# Contacts between a nanobody and the strand face of a *Pseudomonas* Type VI secretion lipoprotein

## Sequences and binding site

The target is a Type VI secretion lipoprotein from an unclassified *Pseudomonas*; the chain shown may be one domain of it. The binder is a nanobody, a single antibody domain that meets its target through three loops, CDR1 to CDR3. Both chains are numbered sequentially from their first residue.

Target: MPFFKCPPQRWLTLIALLSLSGCSLLSSAPEPTRLDLTLAASDRLNPDQHDRPSPVVLRLFELRHPVAFETADFFSLYERPRDTLAADLLVSEELELRPGETRRLKLLVESGRHLGVLAAYRELNETRWRQVLTLGPGQRNQAVLLLDHNGIEQRRGPPAPDGEW

Starting nanobody: QVQLVESGGGLVQPRGSLRLSCAASGFTFSNKRMSWYRQAPGKEREMVSTITPSDSDINYSDSVKGRFTISRDNAKNTVYLHMNSLKPEDTAVYYCNAKMLFGEPWGQGTQVTVSS

Folding the sequences together gives this model.
Amino acid sequence: MPFFKCPPQRWLTLIALLSLSGCSLLSSAPEPTRLDLTLAASDRLNPDQHDRPSPVVLRLFELRHPVAFETADFFSLYERPRDTLAADLLVSEELELRPGETRRLKLLVESGRHLGVLAAYRELNETRWRQVLTLGPGQRNQAVLLLDHNGIEQRRGPPAPDGEW
Amino acid sequence: QVQLVESGGGLVQPRGSLRLSCAASGFTFSNKRMSWYRQAPGKEREMVSTITPSDSDINYSDSVKGRFTISRDNAKNTVYLHMNSLKPEDTAVYYCNAKMLFGEPWGQGTQVTVSS
């Protein structure tokens, strides 16, 4: 393109000034990461000492990095999450699932973040009471978590219903 | 019901100071990242400052660094914005916001006006 056949110093100067001005005029936030999360509790959820199903408390943690969540013990995460997770903890939410319940959540997560899921099962030694979901940054993600007497299991789920938020 | 109520705005002279407060209720305040945003007339709402639940990660926009200080008091369910060395460019409605996974509740805002 022979555009710079004109006095090239003027064009180069104008291009440089426009580039600097353009950078200062545009400021964009990172695209949020979206998650369509289905929580499906079985009829055998969180059995008590008489083998009767019971509700389970879930905590959802938005995490900068997952390692502290993956390596801490249950009581540190449950009783002292701010101290245990420190700068990795951006937000936590709590909910209760009943046996046989299906709950669908539409979540906004910052790009490059992880979602930690903790379930307060009565029997911690024999259950998978934590799960980390690693999300595609700036994308629409979907996940299905099955909760039964053995804990949390991630499984394949249908695509997001309409793809809109 | 989730509520965020901002207060402490007003008219102030240039180079003056103000302290904004945001009282929160209806949710577990201590496990939410809290933020201040502002919106000047005819402009988009912009981030001013954020503070994590542990308060170990605090961020400021470039326009307020060194002049504003965010803090939180989890016992009072309150987040603060101490604004020093105020400039006419800081004139805006200031909004408090709580990070949540299922939405972003906003307060009604408090007006800050820095006279020229």

Every structure and every outcome described here is computed; nothing has been measured, so whether any of these designs binds is unknown.

The modelled site is mostly a face of β-strands. Its nonpolar surface comes from target residues Leu60, Phe61, Leu90, Val91, Leu107, Val109 and Leu115. Charges surround and interrupt that surface: Glu62, Glu93 and Glu110 are negative, while Arg64, Arg82 and Arg113 are positive. A loop containing Ala86, Ala87 and Leu89 borders it.

In the starting model, CDR1 runs along target residues 90 to 93. Binder Asn31 and Arg33 form backbone-to-backbone hydrogen bonds with Ser92 and Leu90, and binder Lys32 and Arg33 form salt bridges with Glu93 and Glu110. CDR2 covers the 86–90 segment and reaches Arg64 through a salt bridge from binder Asp57. CDR3 lays Leu101 over the nonpolar strands, beside Lys99, which pairs with Glu62.

## The CDR1 edge and the centre of CDR3

The first variant, S30G+N31Q, alters two neighbouring CDR1 residues, and predicted affinity falls sharply. In the parent sequence, Ser30 hydrogen-bonds to target Arg82. Asn31 pairs with Ser92 backbone to backbone, and its side chain hydrogen-bonds to both the backbone and the side chain of Ser92. The model of the variant gives no dependable placement, so its new contacts cannot be read. Glycine has no side chain with which to keep the Arg82 contact, which may contribute, but the share of each mutation is unresolved. The parent sequence stays unchanged.

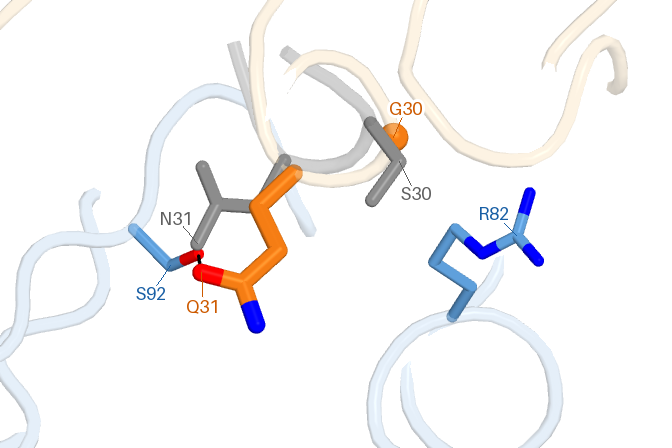
Close-up of S30G+N31Q near target residues Arg82 and Ser92, with the old side chains in gray, the new ones in orange and the target's residues in blue. Here and below, any dashes link polar atoms that lie close in one sampled model; the text goes by what most predictions agree on, which may be fewer bonds.

With L101F, in the middle of CDR3, predicted affinity rises. Leu101 lies against target Leu60, Glu62, Val91, Glu93 and Leu115, and its backbone hydrogen-bonds to Glu93 and to the backbone of Leu108. Phe101 keeps the Leu108 pairing but not the hydrogen bond to Glu93. In exchange, its contact area extends to Phe61, Ser92, Leu107 and Val109. A likely reason is size: the larger aromatic side chain covers more of a largely nonpolar surface. Phe101 is carried forward into the parent sequence.

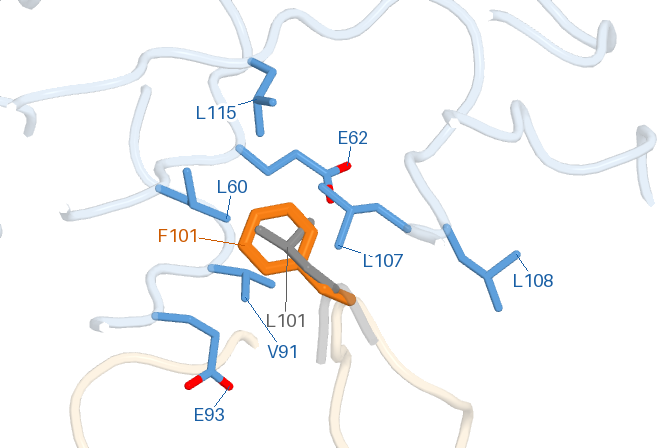
Close-up of L101F with target residues Leu60, Glu62, Val91, Glu93, Leu107, Leu108 and Leu115.

## CDR2 beside the 86–90 segment, and CDR3 over the strands

The variant T52V changes a CDR2 residue at the border of the site, and predicted affinity rises again. Thr52 touches target Ala87, Leu89 and Leu90 only lightly. Val52 is just as light in its contacts, though they now also include Arg64 and Ala86. Valine is close to threonine in size but lacks the hydroxyl group, so a plausible reading is that a nonpolar side chain is more at ease beside alanine and leucine. The contacts are too slight to make that firm. The parent sequence now contains Phe101 and Val52.

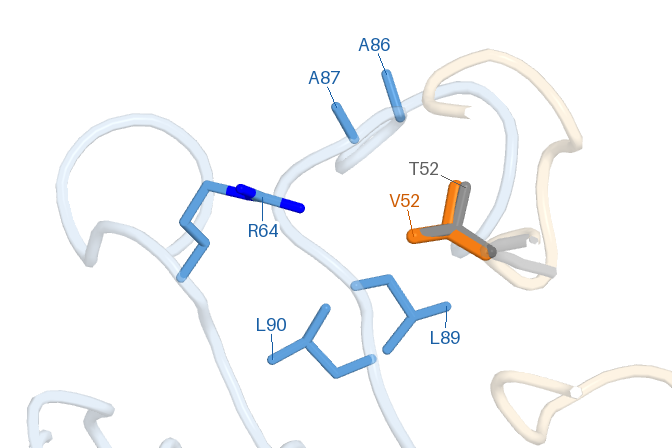
Close-up of T52V with target residues Arg64, Ala86, Ala87, Leu89 and Leu90.

F101V returns to the centre of CDR3, and here predicted affinity falls steeply. Phe101 spans nine target residues, from Leu60 to Leu115, while its backbone pairs with that of Leu108. With valine, the model no longer settles on a trustworthy arrangement. Valine is nonpolar too, so polarity cannot be the explanation; its smaller size and missing ring probably leave much of the surface uncovered. As this is a single mutation, the loss belongs to position 101. Phe101 remains.

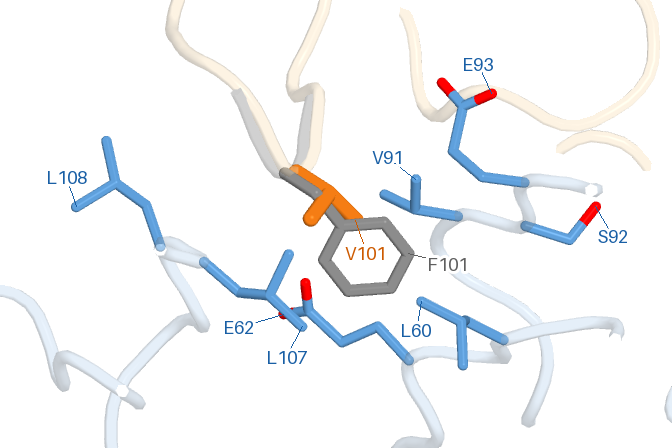
Close-up of F101V, laid onto the pose of the parent sequence, with target residues Leu60, Glu62, Val91, Ser92, Glu93, Leu107 and Leu108.

The variant F101Y+G103E also fares much worse, with a large drop in predicted affinity. Tyrosine retains the aromatic ring and adds a hydroxyl group at a spot surrounded mainly by nonpolar side chains. Gly103, two residues along, makes only glancing contact with target Leu108, and glutamate puts a negative charge there. Either change could be costly, since both bring polarity towards a nonpolar region, but no reliable pose emerges and the two effects cannot be separated. The parent sequence is kept.

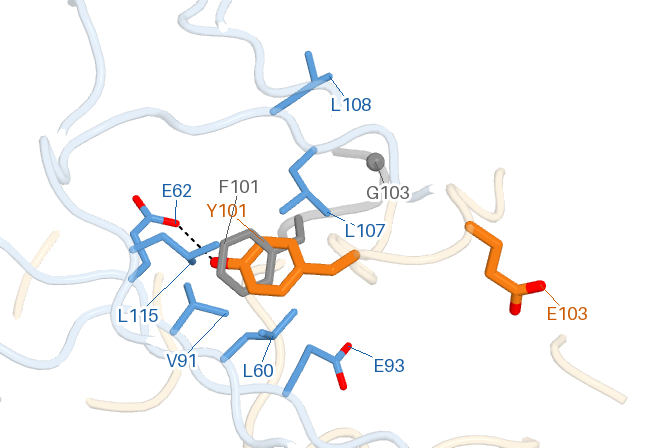
Close-up of F101Y+G103E with target residues Leu60, Glu62, Val91, Glu93, Leu107, Leu108 and Leu115.

For V52G+P53L, in CDR2, the predicted affinity falls far below that of the parent sequence. Val52 grazes the 86–90 segment and Arg64, whereas Pro53 makes fuller contact with target Arg82, Leu89 and Leu90. Glycine removes the side chain at 52, and leucine replaces the compact ring of proline at 53 with a longer, more flexible group. Lost nonpolar contact at 52 is one possible cause. The variant has no well-defined pose to test this, and the mutations are not tried apart. Val52 and Pro53 both stay.

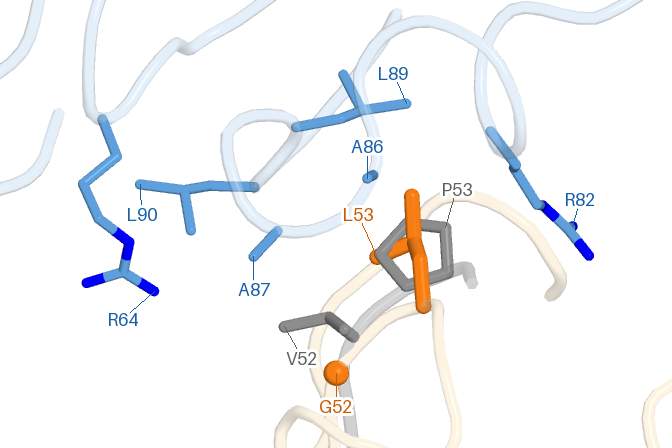
Close-up of V52G+P53L with target residues Arg64, Arg82, Ala86, Ala87, Leu89 and Leu90.

V52S+F101Y pairs a CDR2 mutation with one in CDR3, and predicted affinity again falls sharply. Serine is smaller and more polar than the valine that skims the alanine and leucine residues of the target. Tyrosine once more adds a hydroxyl group where Phe101 covers the strands. The added polarity at both positions may be unfavourable, though the placement is too uncertain to show which contacts fail. Tyr101 has now appeared in two poor variants, each time with a companion, so its own effect is suspected rather than isolated. The parent sequence does not change.

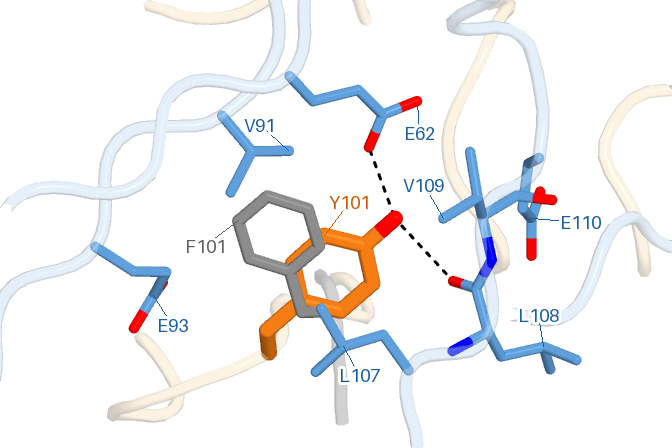
Close-up of F101Y, from the variant V52S+F101Y, with target residues Glu62, Val91, Glu93, Leu107, Leu108, Val109 and Glu110.

## Arg82 and the neighbouring loop

In S30E+S56D, two serines become acidic, and predicted affinity falls, though less drastically than in the variants that lose a defined pose. Ser30 has a hydrogen bond to target Arg82; Glu30 replaces it with a salt bridge and added side-chain contact. At position 56, in CDR2, the serine side chain hydrogen-bonds to the backbone of Ala87. Asp56 rests against Ala86 and Ala87 without that hydrogen bond. Its loss could outweigh the gain at Arg82, but the paired design leaves this open. Both serines are retained.

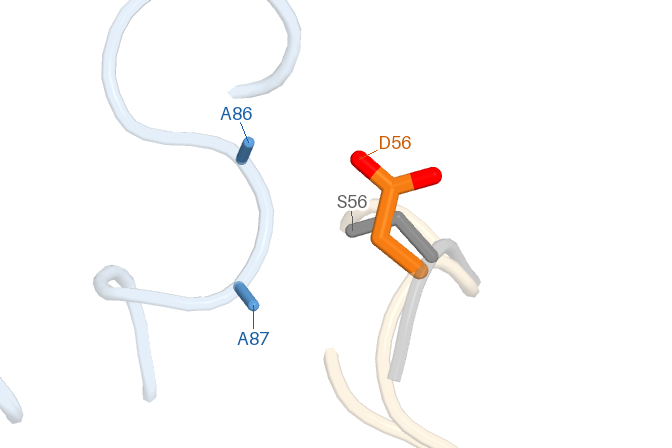
Close-up of S56D, from the variant S30E+S56D, with target residues Ala86 and Ala87.

S30D+G103N combines a CDR1 mutation with one in CDR3, and predicted affinity rises. Asp30 forms a salt bridge with Arg82 and lies against it, where Ser30 has only a hydrogen bond. Asn103 touches Leu108 as faintly as Gly103 does. Elsewhere, binder Lys99 gains a salt bridge with Glu110, while Ser54 loses its contact with Arg82. The opposite charges of Asp30 and Arg82 offer the clearest explanation, but Asn103 may also contribute. Both mutations are carried forward, so the parent sequence now has Asp30, Val52, Phe101 and Asn103.

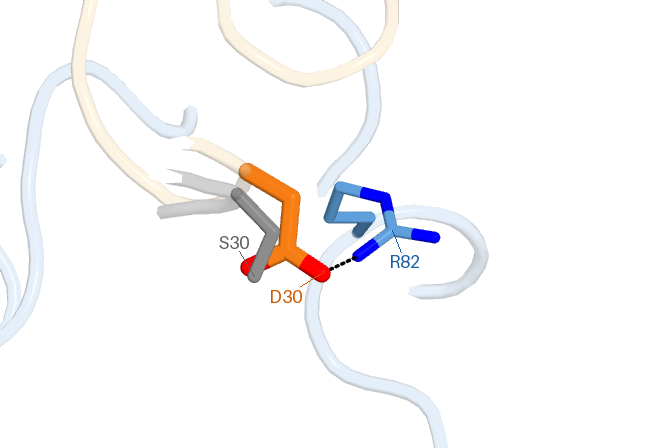
Close-up of S30D, from the variant S30D+G103N, with target residue Arg82.

## Charge and shape across CDR3 and CDR1

The variant F101R+N103D brings charge into CDR3, and predicted affinity falls sharply. Phe101 still spans the strand surface in the parent sequence, and Asn103 still touches Leu108 only lightly. Arginine is long and could in principle approach Glu62 or Glu93, but no credible pose shows it doing so. Putting a charged group in place of an aromatic ring on a mainly nonpolar surface is a probable cost. Asp103 might add to it, and its part remains unknown. Phe101 and Asn103 are kept.

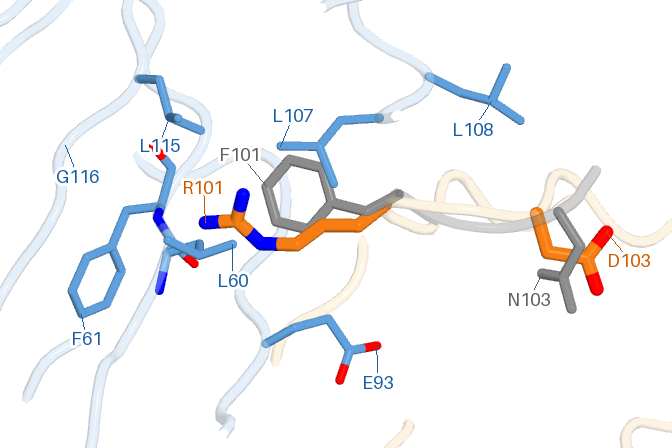
Close-up of F101R+N103D, laid onto the pose of the parent sequence, with target residues Leu60, Phe61, Glu93, Leu107, Leu108, Leu115 and Gly116.

With R33D, a single mutation in CDR1, predicted affinity drops by a large margin. Arg33 pairs with Leu90 through the backbone, lies against that residue, and forms a salt bridge with target Glu110, despite having the positive charge of target Arg113 nearby. The variant yields no stable picture of the interface. Aspartate reverses the charge, so the attraction to Glu110 would probably become repulsion, and any benefit from Arg113 does not make up for it in the prediction. Arg33 stays.

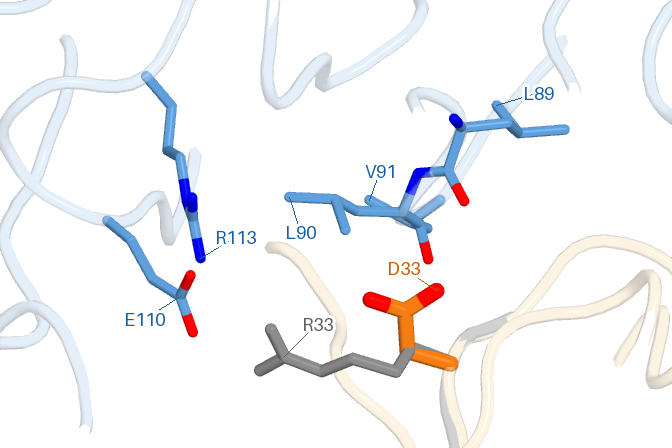
Close-up of R33D, laid onto the pose of the parent sequence, with target residues Leu89, Leu90, Val91, Glu110 and Arg113.

M100E replaces a nonpolar CDR3 side chain with an acidic one, and predicted affinity falls. Met100 has only slight contact with target Val91 and Leu108. Glu100 loses those touches and sits near Glu93, which is also negative. The neighbouring Lys99 no longer forms its salt bridge with Glu110. Repulsion between the two glutamates is the simplest explanation, and the mutation stands alone, so the fall can be assigned to position 100. The parent sequence keeps Met100.

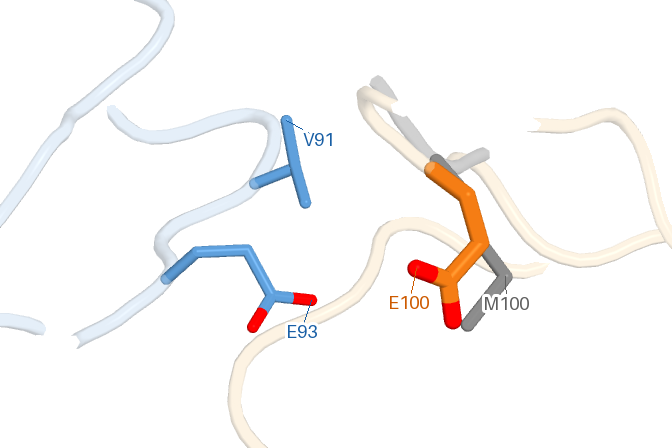
Close-up of M100E, with the parent binder laid onto the variant's pose, showing target residues Val91 and Glu93.

Next, N31T+F102H changes CDR1 and CDR3 together, and predicted affinity falls. Thr31 preserves the backbone pairing with Ser92 and the side-chain hydrogen bond to its backbone, but not the hydrogen bond to the Ser92 side chain. At 102, phenylalanine lies against target Leu105 and Leu107; histidine gives up both contacts for a hydrogen bond to the backbone of Lys106. Further away, the salt bridge between binder Lys32 and Glu93 disappears, Phe101 loses contact with Ser92, and Ser54 regains contact with Arg82. Exchanging a nonpolar ring for a more polar one beside two leucines may be part of the cost, but the mutations are not separated. Asn31 and Phe102 remain.

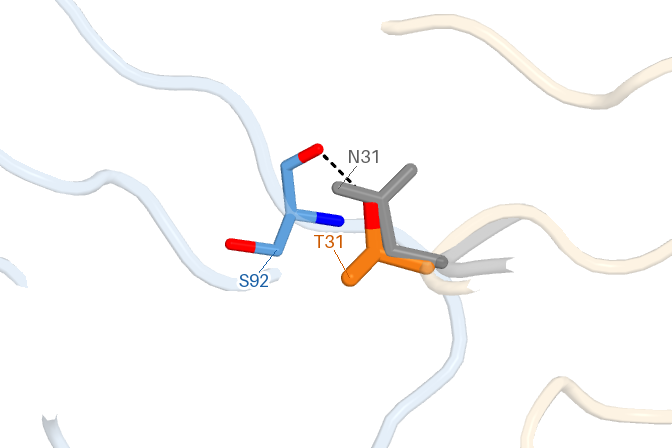
Close-up of N31T, from the variant N31T+F102H, with target residue Ser92.

D30Q tests position 30 alone, and predicted affinity falls sharply. Gln30 still lies against Arg82 and hydrogen-bonds to it, but the salt bridge made by Asp30 is gone. Other contacts go too: the side-chain hydrogen bond from Asn31 to the backbone of Ser92, and the contact of Lys99 with Leu90 together with its salt bridge to Glu110. Glutamine is polar but uncharged, which suggests that the negative charge matters here. Why the effects reach as far as Lys99 is not evident from the contacts. Asp30 stays.

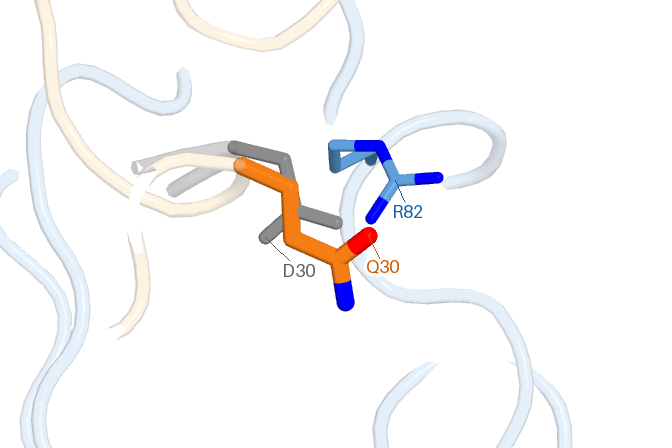
Close-up of D30Q with target residue Arg82.

The variant V52G+F101P alters CDR2 and CDR3, and predicted affinity falls steeply. Glycine takes away the side chain that brushes Ala87, Leu89 and Leu90. Proline replaces the aromatic ring that covers the strand surface with a smaller, non-aromatic one. The resulting loss of nonpolar coverage is a reasonable explanation, although the model offers no firm pose and does not divide the effect between the two positions. The parent sequence is again retained.

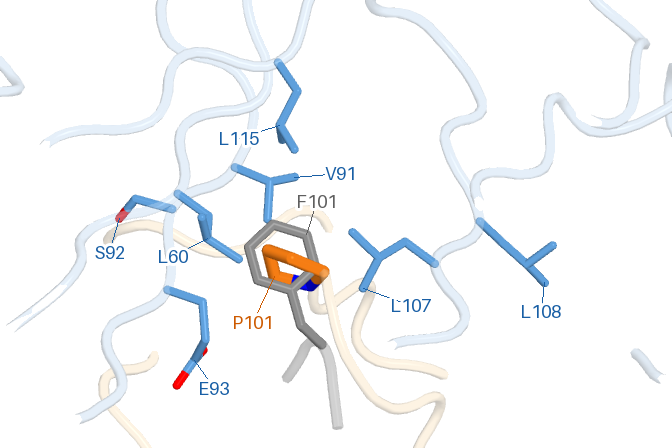
Close-up of F101P, from the variant V52G+F101P, with target residues Leu60, Val91, Ser92, Glu93, Leu107, Leu108 and Leu115.

## The resulting interface and what the target favors

The best design overall carries S30D+T52V+L101F+G103N, and its predicted affinity is far above that of the starting nanobody.

Final nanobody: QVQLVESGGGLVQPRGSLRLSCAASGFTFDNKRMSWYRQAPGKEREMVSTIVPSDSDINYSDSVKGRFTISRDNAKNTVYLHMNSLKPEDTAVYYCNAKMFFNEPWGQGTQVTVSS

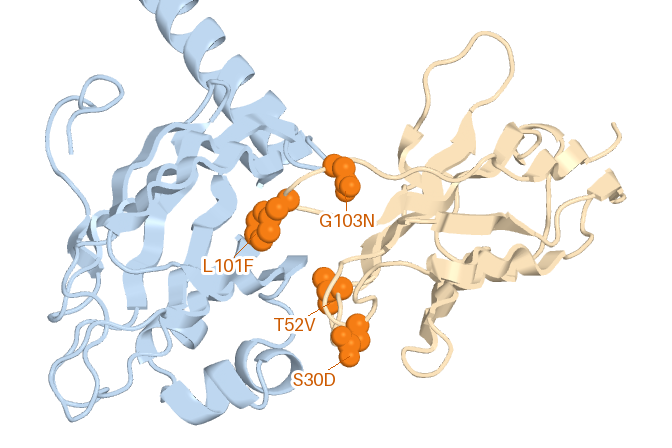
The whole final complex, with the target in pale blue, the binder in pale orange and the side chains that differ from the starting nanobody as orange spheres.

The predictions favor a binder that places a large, nonpolar aromatic side chain at position 101, over the strand surface formed by Leu60, Phe61, Val91, Leu107, Val109 and Leu115. Phenylalanine does better than leucine and much better than valine, each as a single mutation. Tyrosine, arginine and proline also do poorly there, but only alongside other mutations.

Around this centre, the predictions favor matching the target's charges. Position 30 calls for a negative side chain facing Arg82: aspartate is far better than glutamine, while glutamate makes the same salt bridge but is tried only with S56D. Position 33 calls for a positive side chain facing Glu110, and aspartate is strongly disfavored. At position 100, a negative charge close to Glu93 is best avoided. Lys32, Asp57 and Lys99 also make salt bridges, with Glu93, with Arg64 and with Glu62 and Glu110 respectively, but none of them is mutated, so their importance is inferred from contacts alone.

The edges allow less certain advice. A small nonpolar side chain such as valine is favored over threonine at position 52, whereas glycine and serine appear only in poor combinations. Keeping Asn31 against Ser92, Pro53 against Arg82 and Leu89, Ser56 against the backbone of Ala87, and Phe102 against Leu105 and Leu107 is the cautious choice, because every variant that changes one of them falls, always with a second mutation present. At position 103, asparagine is compatible with a better prediction, but its own contribution is unknown, and the acidic replacements occur only beside changes to Phe101.